# Fitting a minibinder to a HEAT repeat domain-containing protein

The starting design is a 74-residue, three-helix minibinder set against a mostly helical site on a HEAT repeat domain-containing protein. Its second helix lays nonpolar side chains across the site, flanked by contacts from the first and third.

Target sequence: MKLSEILNKDDKALFSVCLKVLGETEFNKVKAKAIAAALHCAKDSSELKKVNIARRAINSVLTAELKRKGITNWRQLLNK

Starting binder: SEEEEEEEEIEKKADRFAEIIEAEAKARGFSESQIAQLKAIRYALFALTGGVGNVEGVKELMRLLVEELEAQQQ

The predicted pose of the binder on its target:
């Protein structure tokens, strides 16, 4: 997996929606949860697997938090 | 090529980000195993911060991470 694929625009879009919905303070707390999940999920994996597993764990935590706020299709909130 | 140059810049920034994370994790008493894991996933952590590795942002995230890990142990 290339590093440029890890920093793709879908991830950036998800992060943008999280900031809008949660606000800066709550999003920072959710980031901490996402990192904790990534540490747990990536344990004992090869380096490339660790990065991919960590990315998926982060996205899973973020989407679950949005779902808890009643947002199941976060892509519909993308606008400028 | 521009793609190769961009990839090199991302790696450089993620490595610098990992250095900041390591310093802050050591200051906060993270185990060597935890620090190794944070460094191994540095690219994912770098992405989560929007590709910006500022020291003050890392300090706040590490503080909140400590709180979250302690809460999970309860």
């Amino acid at each position: 997996m290339k590093l440029s694929e890890i920093l793709n625009k879908d991830d950036k879009a998800l992060f943008s929606v999280c900031l809008k919905v949660l606000g800066e303070t709550e999003f920072n707390k959710v980031k901490a949860k996402a990192i904790a999940a990534a540490l747990h999920c990536a344990k004992d994996s090869s380096e490339l697997k660790k990065v991919n597993i960590a990315r998926r764990a982060i996205n899973s935590v973020l989407t679950a938090e949005l779902k808890r706020k009643g947002i199941t299709n976060w892509r519909q909130l993308l606008n400028k | 090529s521009e793609e190769e140059e961009e990839e090199e810049e991302i790696e450089k920034k993620a490595d610098r980000f990992a250095e900041i994370i390591e310093a802050e994790a050591k200051a906060r008493g993270f185990s060597e195993s935890q620090i190794a894991q944070l460094k191994a996933i540095r690219y994912a952590l770098f992405a989560l911060t929007g590709g910006v590795g500022n020291v003050e942002g890392v300090k706040e995230l590490m503080r909140l991470l400590v709180e979250e890990l302690e809460a999970q142990q309860q």

All structures and outcomes here come from computer models, and none has been checked in the laboratory.

Binder Leu48 nestles among target Phe15, Lys31, Ile35 and Ile58, while binder Arg42 forms a salt bridge with target Glu47. Below, residues belong to the binder unless marked as the target's. Each mutant is built from and compared with the working design, the best so far.

## Along the second and third helices

What does Gln37→Tyr/Phe46→Tyr/Leu64→Val do? Gln37 grazes target Leu39 and Lys43, Phe46 grazes target Leu7, and Leu64 rests on target Asn28 and Lys29. The calculation strongly disfavors this mutant. It yields no reliable binding arrangement, so contacts cannot explain why.

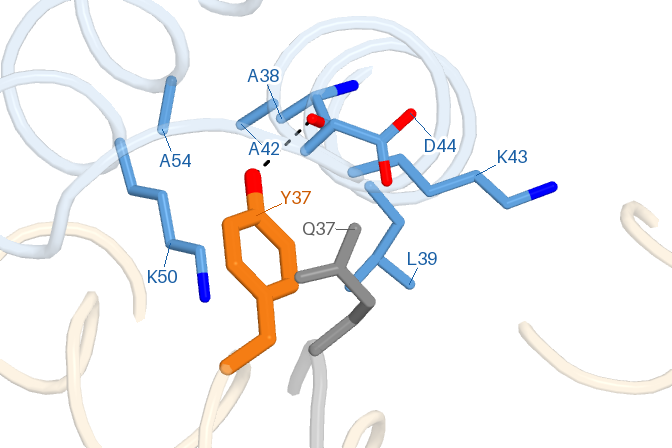
Gln37→Tyr near target Leu39 and Lys43, with the old side chain gray, the new one orange and target residues blue. The close-ups each come from a single predicted structure, whose polar contacts are dashed; the text follows the consensus of the predictions, so the two can differ.

How does Phe46→Leu/Glu68→Leu fare? Phe46 skims target Leu7, and Glu68 lies against target Ala32 and Lys33. The pair is disfavored. The binder's placement becomes uncertain, and neither replacement can be singled out.

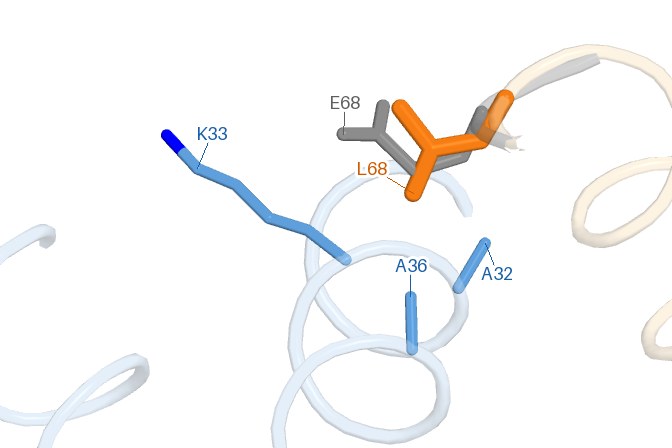
Glu68→Leu beside target Ala32, Lys33 and Ala36.

What about Leu38→Tyr/Glu68→Leu? Leu38 meets target Leu39, and Glu68 meets target Ala32 and Lys33. This combination is strongly disfavored, with no dependable model of the complex. Tyrosine may fit poorly where two leucines met, though its effect is not isolated.

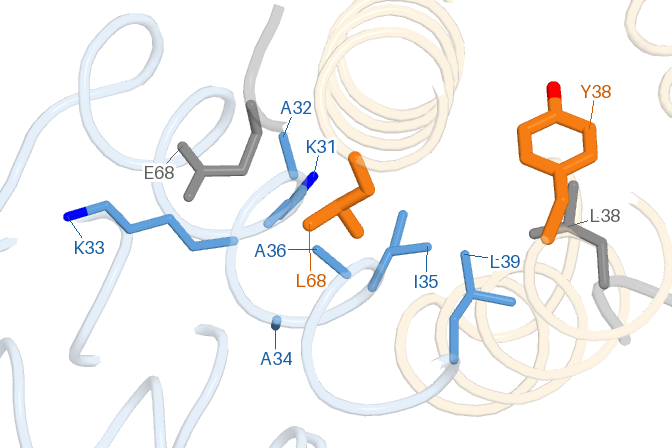
Leu38→Tyr/Glu68→Leu laid onto the earlier design's pose, near target Ala32, Lys33 and Leu39.

## Around the interface and its margins

Does Ala14→Val/Val52→Leu matter? Neither Ala14 in the first helix nor Val52 in a loop touches the target steadily. The calculation favors the mutant, which becomes the working design. The new residues also lack steady target contacts, and Leu64 loses target Lys29. Larger nonpolar side chains might support the binder's own fold, but the interface offers no explanation.

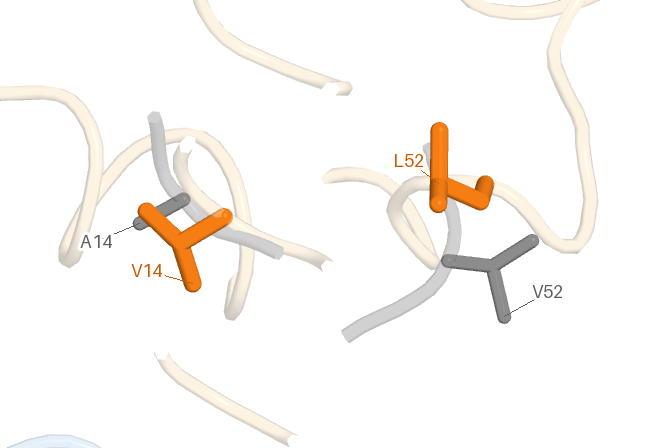
Ala14→Val/Val52→Leu, with no target residue close enough to draw.

What follows from Glu7→Asp/Ile41→Val/Tyr43→Arg? Glu7 brushes target Leu3 and Ser4, Ile41 sits on target Lys50 and Ala54, and Tyr43 covers target Leu3, Ile6 and Val51. The trio is strongly disfavored. Arg43 gains a salt bridge to target Glu47 but loses target Val51, and Val41 loses target Lys50. The lost packing may outweigh the new charge pair.

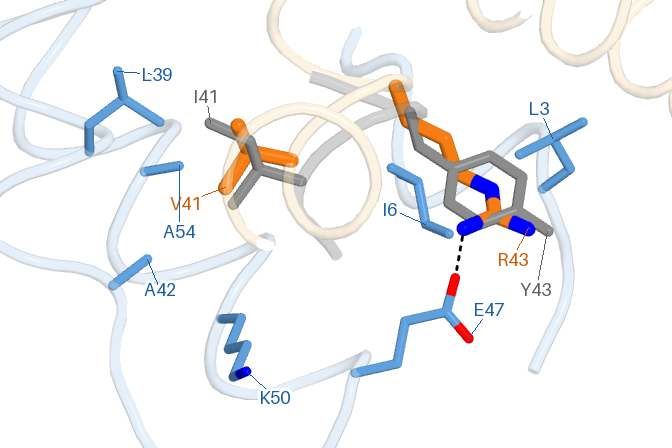
Ile41→Val/Tyr43→Arg among target Leu3, Ile6, Glu47, Lys50 and Ala54.

How does Gln37→Asn/Leu38→Phe/Leu61→Phe compare? Gln37 grazes target Leu39 and Lys43, Leu38 meets target Leu39, and Leu61 touches target Lys31, Ala32 and Ile35. The calculation disfavors it, although Asn37 hydrogen-bonds to target Lys50 and Ala40 now touches that lysine. Both phenylalanines keep the leucines' partners, suggesting added bulk without a better fit.

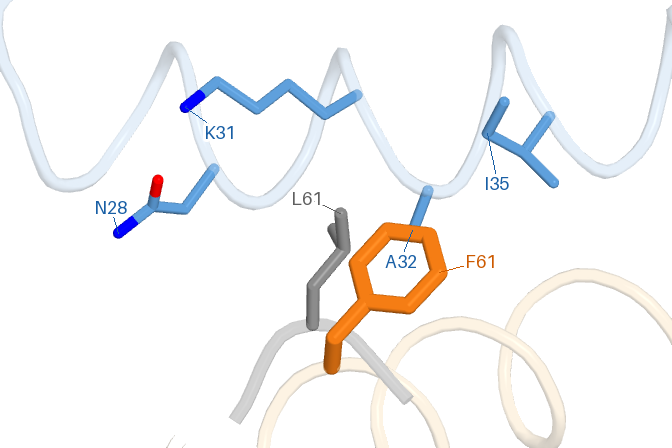
Leu61→Phe beside target Lys31, Ala32 and Ile35.

What happens with Leu38→Trp/Leu45→His/Ala47→Asp? The leucines contact target Leu39 and Ile35, respectively, and Ala47 just reaches target Phe15. Strongly disfavored, this mutant cannot be placed with confidence. Polar groups facing a nonpolar surface are a plausible cause, as is tryptophan's size.

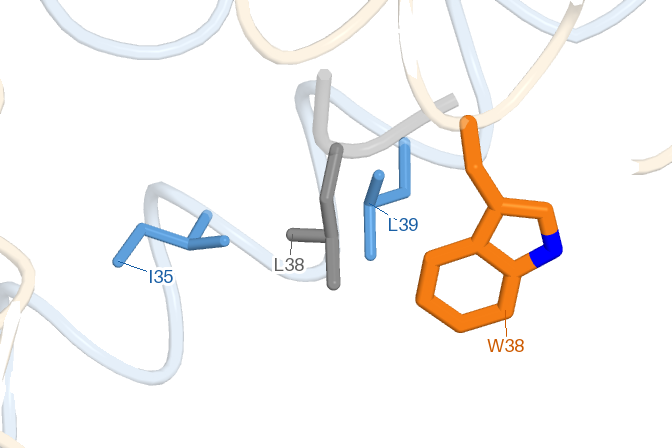
Leu38→Trp laid onto the earlier design's pose, near target Ile35 and Leu39.

## The target's loop and neighboring helices

Where does Ser33→Glu/Gln37→Thr/Glu68→Val lead? Ser33 has no steady target partner, Gln37 brushes target Leu39 and Lys43, and Glu68 lies on target Ala32 and Lys33. The mutant is favored, and all three replacements carry forward.

Glu33 forms a salt bridge with target Lys50, leans on target Lys43 and hydrogen-bonds to the backbone of target Asp44, despite their like charges. Thr37 touches target Leu39 and hydrogen-bonds to target Lys50, while Val68 keeps its predecessor's partners. Ala40 takes over from Ile41 against target Lys50, and Glu11 loses target Leu3. The new polar network probably helps, though no replacement is tested alone.

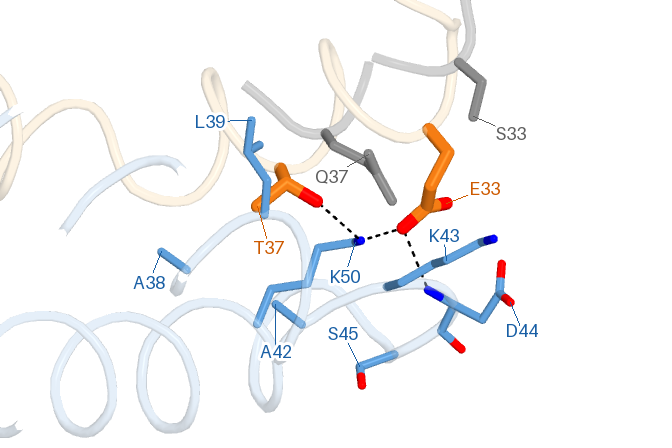
Ser33→Glu/Gln37→Thr near target Leu39, Lys43, Asp44 and Lys50.

What is the effect of Gln34→Ile/Leu38→Met/Leu65→Ile? Target Leu39 touches all three old residues, Gln34 only lightly, and Leu65 also meets target Ile35 and Ala36. The calculation disfavors the set. Ile34 settles against target Leu39 and Lys43, and Met38 retains target Leu39, but Ile65 trades target Ala36 and Leu39 for target Ala32. Glu7 also loses target Leu3. Altered packing around target Leu39 may be the cost.

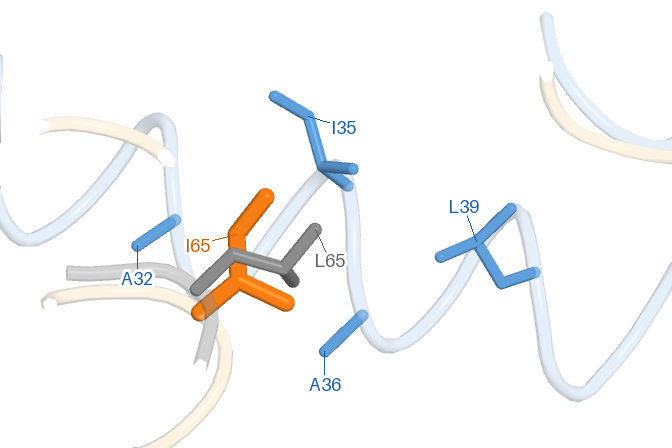
Leu65→Ile among target Ala32, Ile35, Ala36 and Leu39.

And Glu7→Asp/Leu38→Lys/Leu61→Phe? The old residues rest on target Leu3, Leu39 and Ile35, respectively. This mutant is strongly disfavored and has no trustworthy placement. A charge facing target Leu39 is one possible reason.

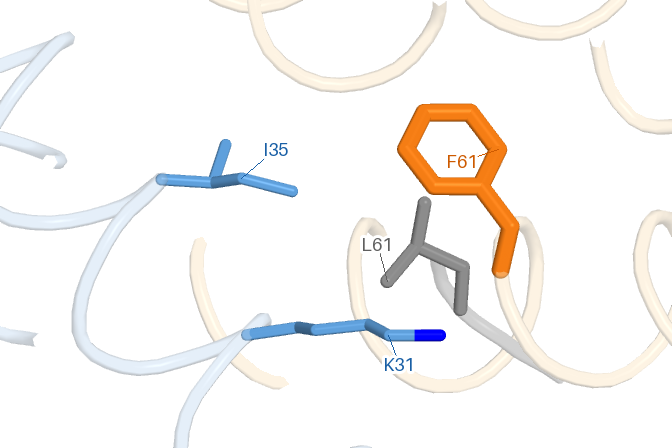
Leu61→Phe laid onto the earlier design's pose, near target Lys31 and Ile35.

## The middle of the second helix and its surroundings

What comes of Gln34→Ile/Ala44→Leu? Gln34 skims target Leu39, and Ala44 scarcely reaches target Ile6, Phe15 and Ile58. Favored by the calculation, the pair joins the working design. Leu44 fits among target Phe15, Ala54, Arg55 and Ile58, and Ile34 rests on target Leu39. Elsewhere, Thr37, Ala47 and Val68 gain packing against target Lys50, Leu7 and Ala36, respectively. Leucine likely fills a largely nonpolar hollow that alanine leaves open, though Ile34 may share the credit.

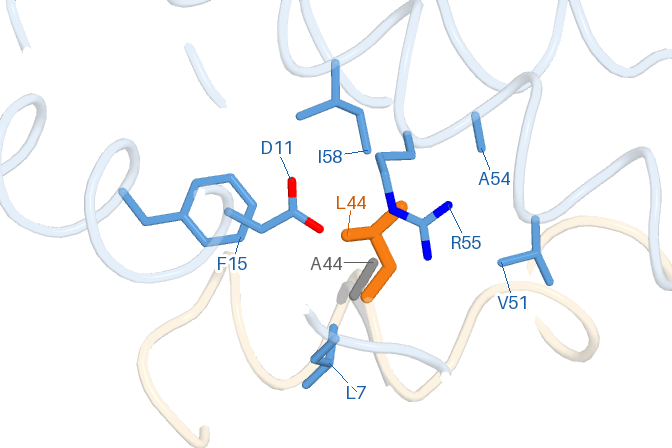
Ala44→Leu among target Phe15, Ala54, Arg55 and Ile58.

What does shortening two side chains, Ile41→Val/Leu64→Val, do? Ile41 touches target Ala54, and Leu64 touches target Asn28. The result is disfavored. Val41 adds target Val51, Val64 switches to target Ala32, and Val68 loses target Ala36. Valine's shorter reach and weaker preference for helices may both contribute.

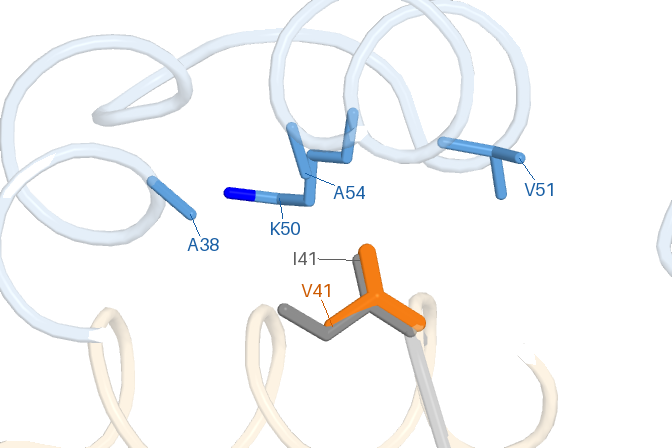
Ile41→Val beside target Val51 and Ala54.

How does Glu33→Tyr/Ala47→Gly turn out? Glu33 links target Lys43, Asp44 and Lys50, while Ala47 contacts target Leu7 and Phe15. The calculation disfavors the change. Tyr33 hydrogen-bonds to the backbone of target Ala42, Lys43 and Asp44 but lacks the salt bridge, and Gly47 hardly reaches alanine's partners. Either loss could matter, as could glycine's flexibility within a helix.

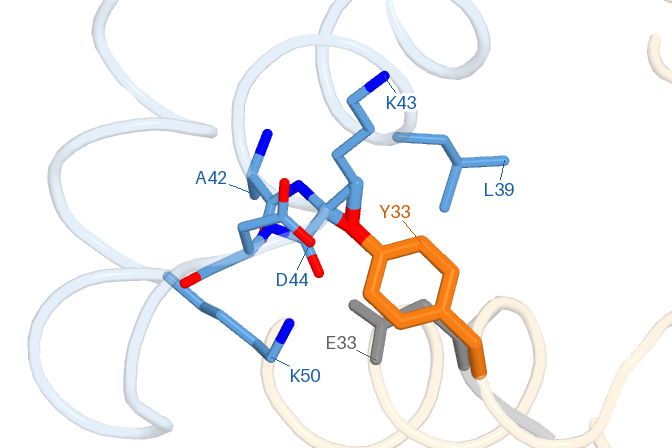
Glu33→Tyr near target Ala42, Lys43, Asp44 and Lys50.

What if two side chains grow, in Ala40→Ile/Leu64→Phe? Ala40 meets target Lys50, and Leu64 meets target Asn28. The enlargement is disfavored. Ile40 adds target Glu47 and Phe64 adds target Lys29, while Glu33 slips off target Lys43. Nonpolar bulk probably gains little against these charged residues.

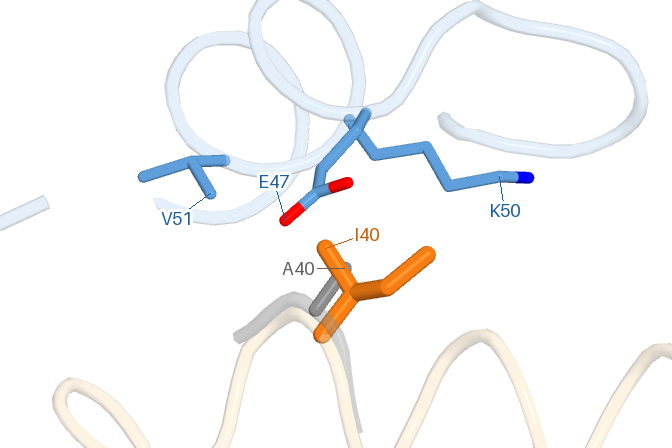
Ala40→Ile beside target Glu47, Lys50 and Val51.

How does the site respond to Ile41→Tyr/Leu44→Arg? Both old residues touch target Ala54, and Leu44 also contacts target Phe15, Arg55 and Ile58. The calculation strongly disfavors this pair. Tyr41 hydrogen-bonds to the backbone of target Ala38, and Arg44 forms a salt bridge with target Asp11 but lies near the like charge of target Arg55. Glu33 loses its links to target Lys43, Asp44 and Lys50. Repulsion and the disrupted network plausibly outweigh the gains.

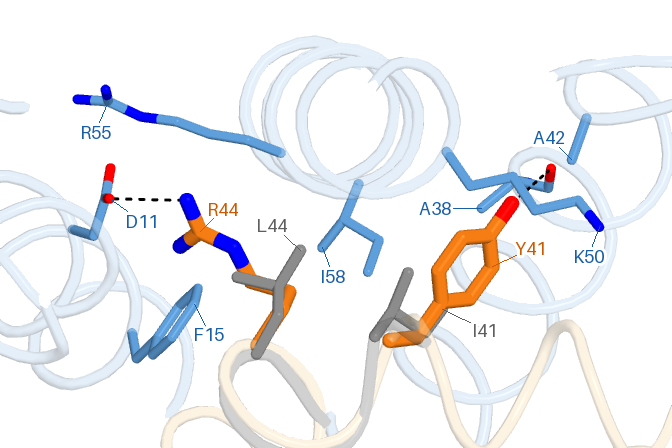
Ile41→Tyr/Leu44→Arg among target Asp11, Phe15, Ala38 and Arg55.

What about Ile41→Leu/Arg42→Lys/Glu70→Lys? Ile41 rests on target Ala54, Arg42 now only brushes target Glu47, and Glu70 has no steady target partner. The mutant is disfavored. Leu41 adds target Lys50 and Val51, neither new lysine engages the target steadily, and Glu33 loses the same three links. Reshaping position 41 may disturb the network around target Lys50.

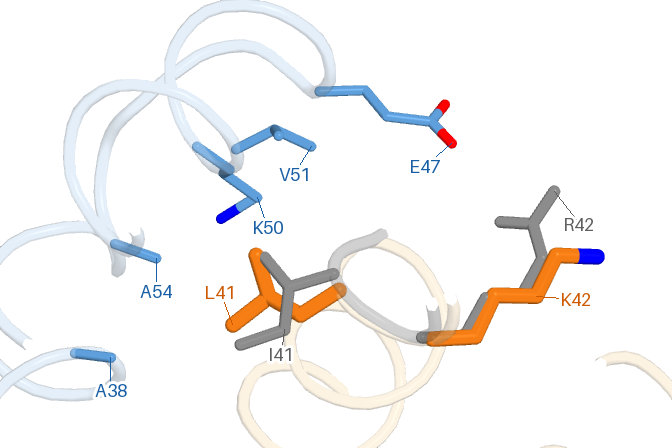
Ile41→Leu/Arg42→Lys near target Glu47, Lys50, Val51 and Ala54.

What does Ala40→Ile/Ile41→Asp bring? The old residues touch target Lys50 and Ala54, respectively. The pair is strongly disfavored by the calculation. Those contacts shift to target Glu47 and Val51, Glu33 loses its salt bridge and hydrogen bond, and Ile10 leaves target Leu3. Putting aspartate's charge against a nonpolar patch is likely costly.

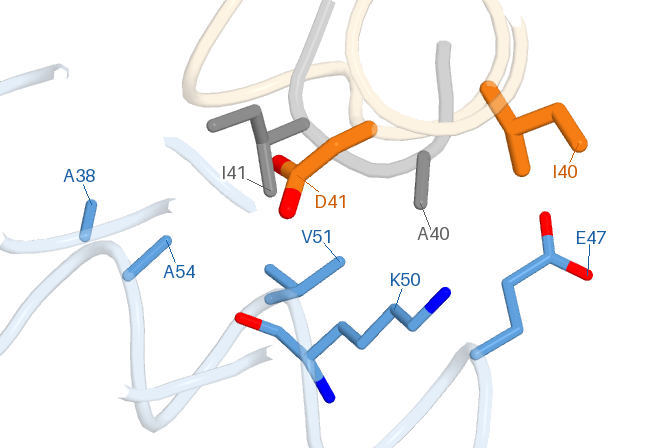
Ala40→Ile/Ile41→Asp near target Glu47, Lys50, Val51 and Ala54.

How does Glu9→Leu/Leu65→Ile fare? Glu9 makes no steady target contact, while Leu65 spans target Ile35, Ala36 and Leu39. The calculation is essentially indifferent, and the working design stays. Leu9 remains unengaged, and Ile65 touches target Ala32 and Ile35. Since Ile65 seems tolerated and Ile34 is already adopted, Met38 becomes the likeliest liability in the earlier mutant containing all three.

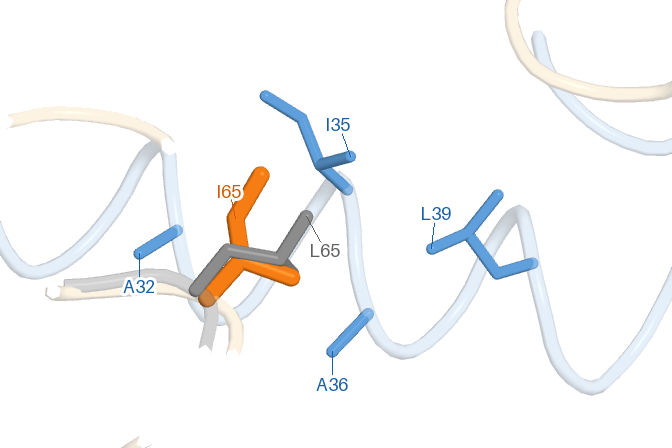
Leu65→Ile beside target Ala32, Ile35, Ala36 and Leu39.

## The whole interface

The best design carries Ala14→Val/Ser33→Glu/Gln34→Ile/Gln37→Thr/Ala44→Leu/Val52→Leu/Glu68→Val. The calculation strongly favors it over the start and predicts its interface with confidence.

Final binder: SEEEEEEEEIEKKVDRFAEIIEAEAKARGFSEEIIATLKAIRYLLFALTGGLGNVEGVKELMRLLVEVLEAQQQ

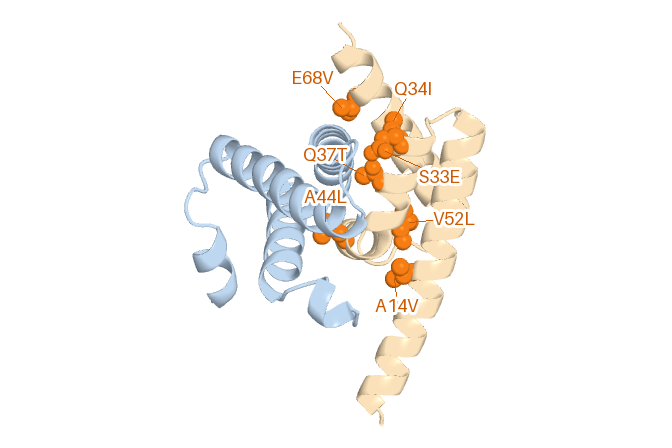
The final complex, with the target pale blue, the binder pale orange and side chains that differ from the start as orange spheres.

Against this target, the predictions favor an aliphatic center: Leu44 and Leu48 against target Phe15 and Ile58, Ile41 on target Ala54, Ile34 and Leu38 on target Leu39, and Leu45, Leu61 and Leu65 around target Ile35. Tyr43 and Ala47 cover target Leu3, Ile6 and Leu7, and Val68 lies over target Ala32 and Ala36. Near the target's loop, they favor an acidic side chain at 33 and a small hydrogen-bonding one at 37, both engaging target Lys50.

The predictions disfavor mutants that put charge at 38, 41, 44 or 47, add rings at 38, 41, 61 or 64, or enlarge Ala40. Even conservative replacements of Leu38 and Ile41 occur only in disfavored mutants. Because replacements always come in groups, these preferences are inferences, but the predictions repeatedly favor keeping the nonpolar fit and the Glu33 network over trading them for new contacts.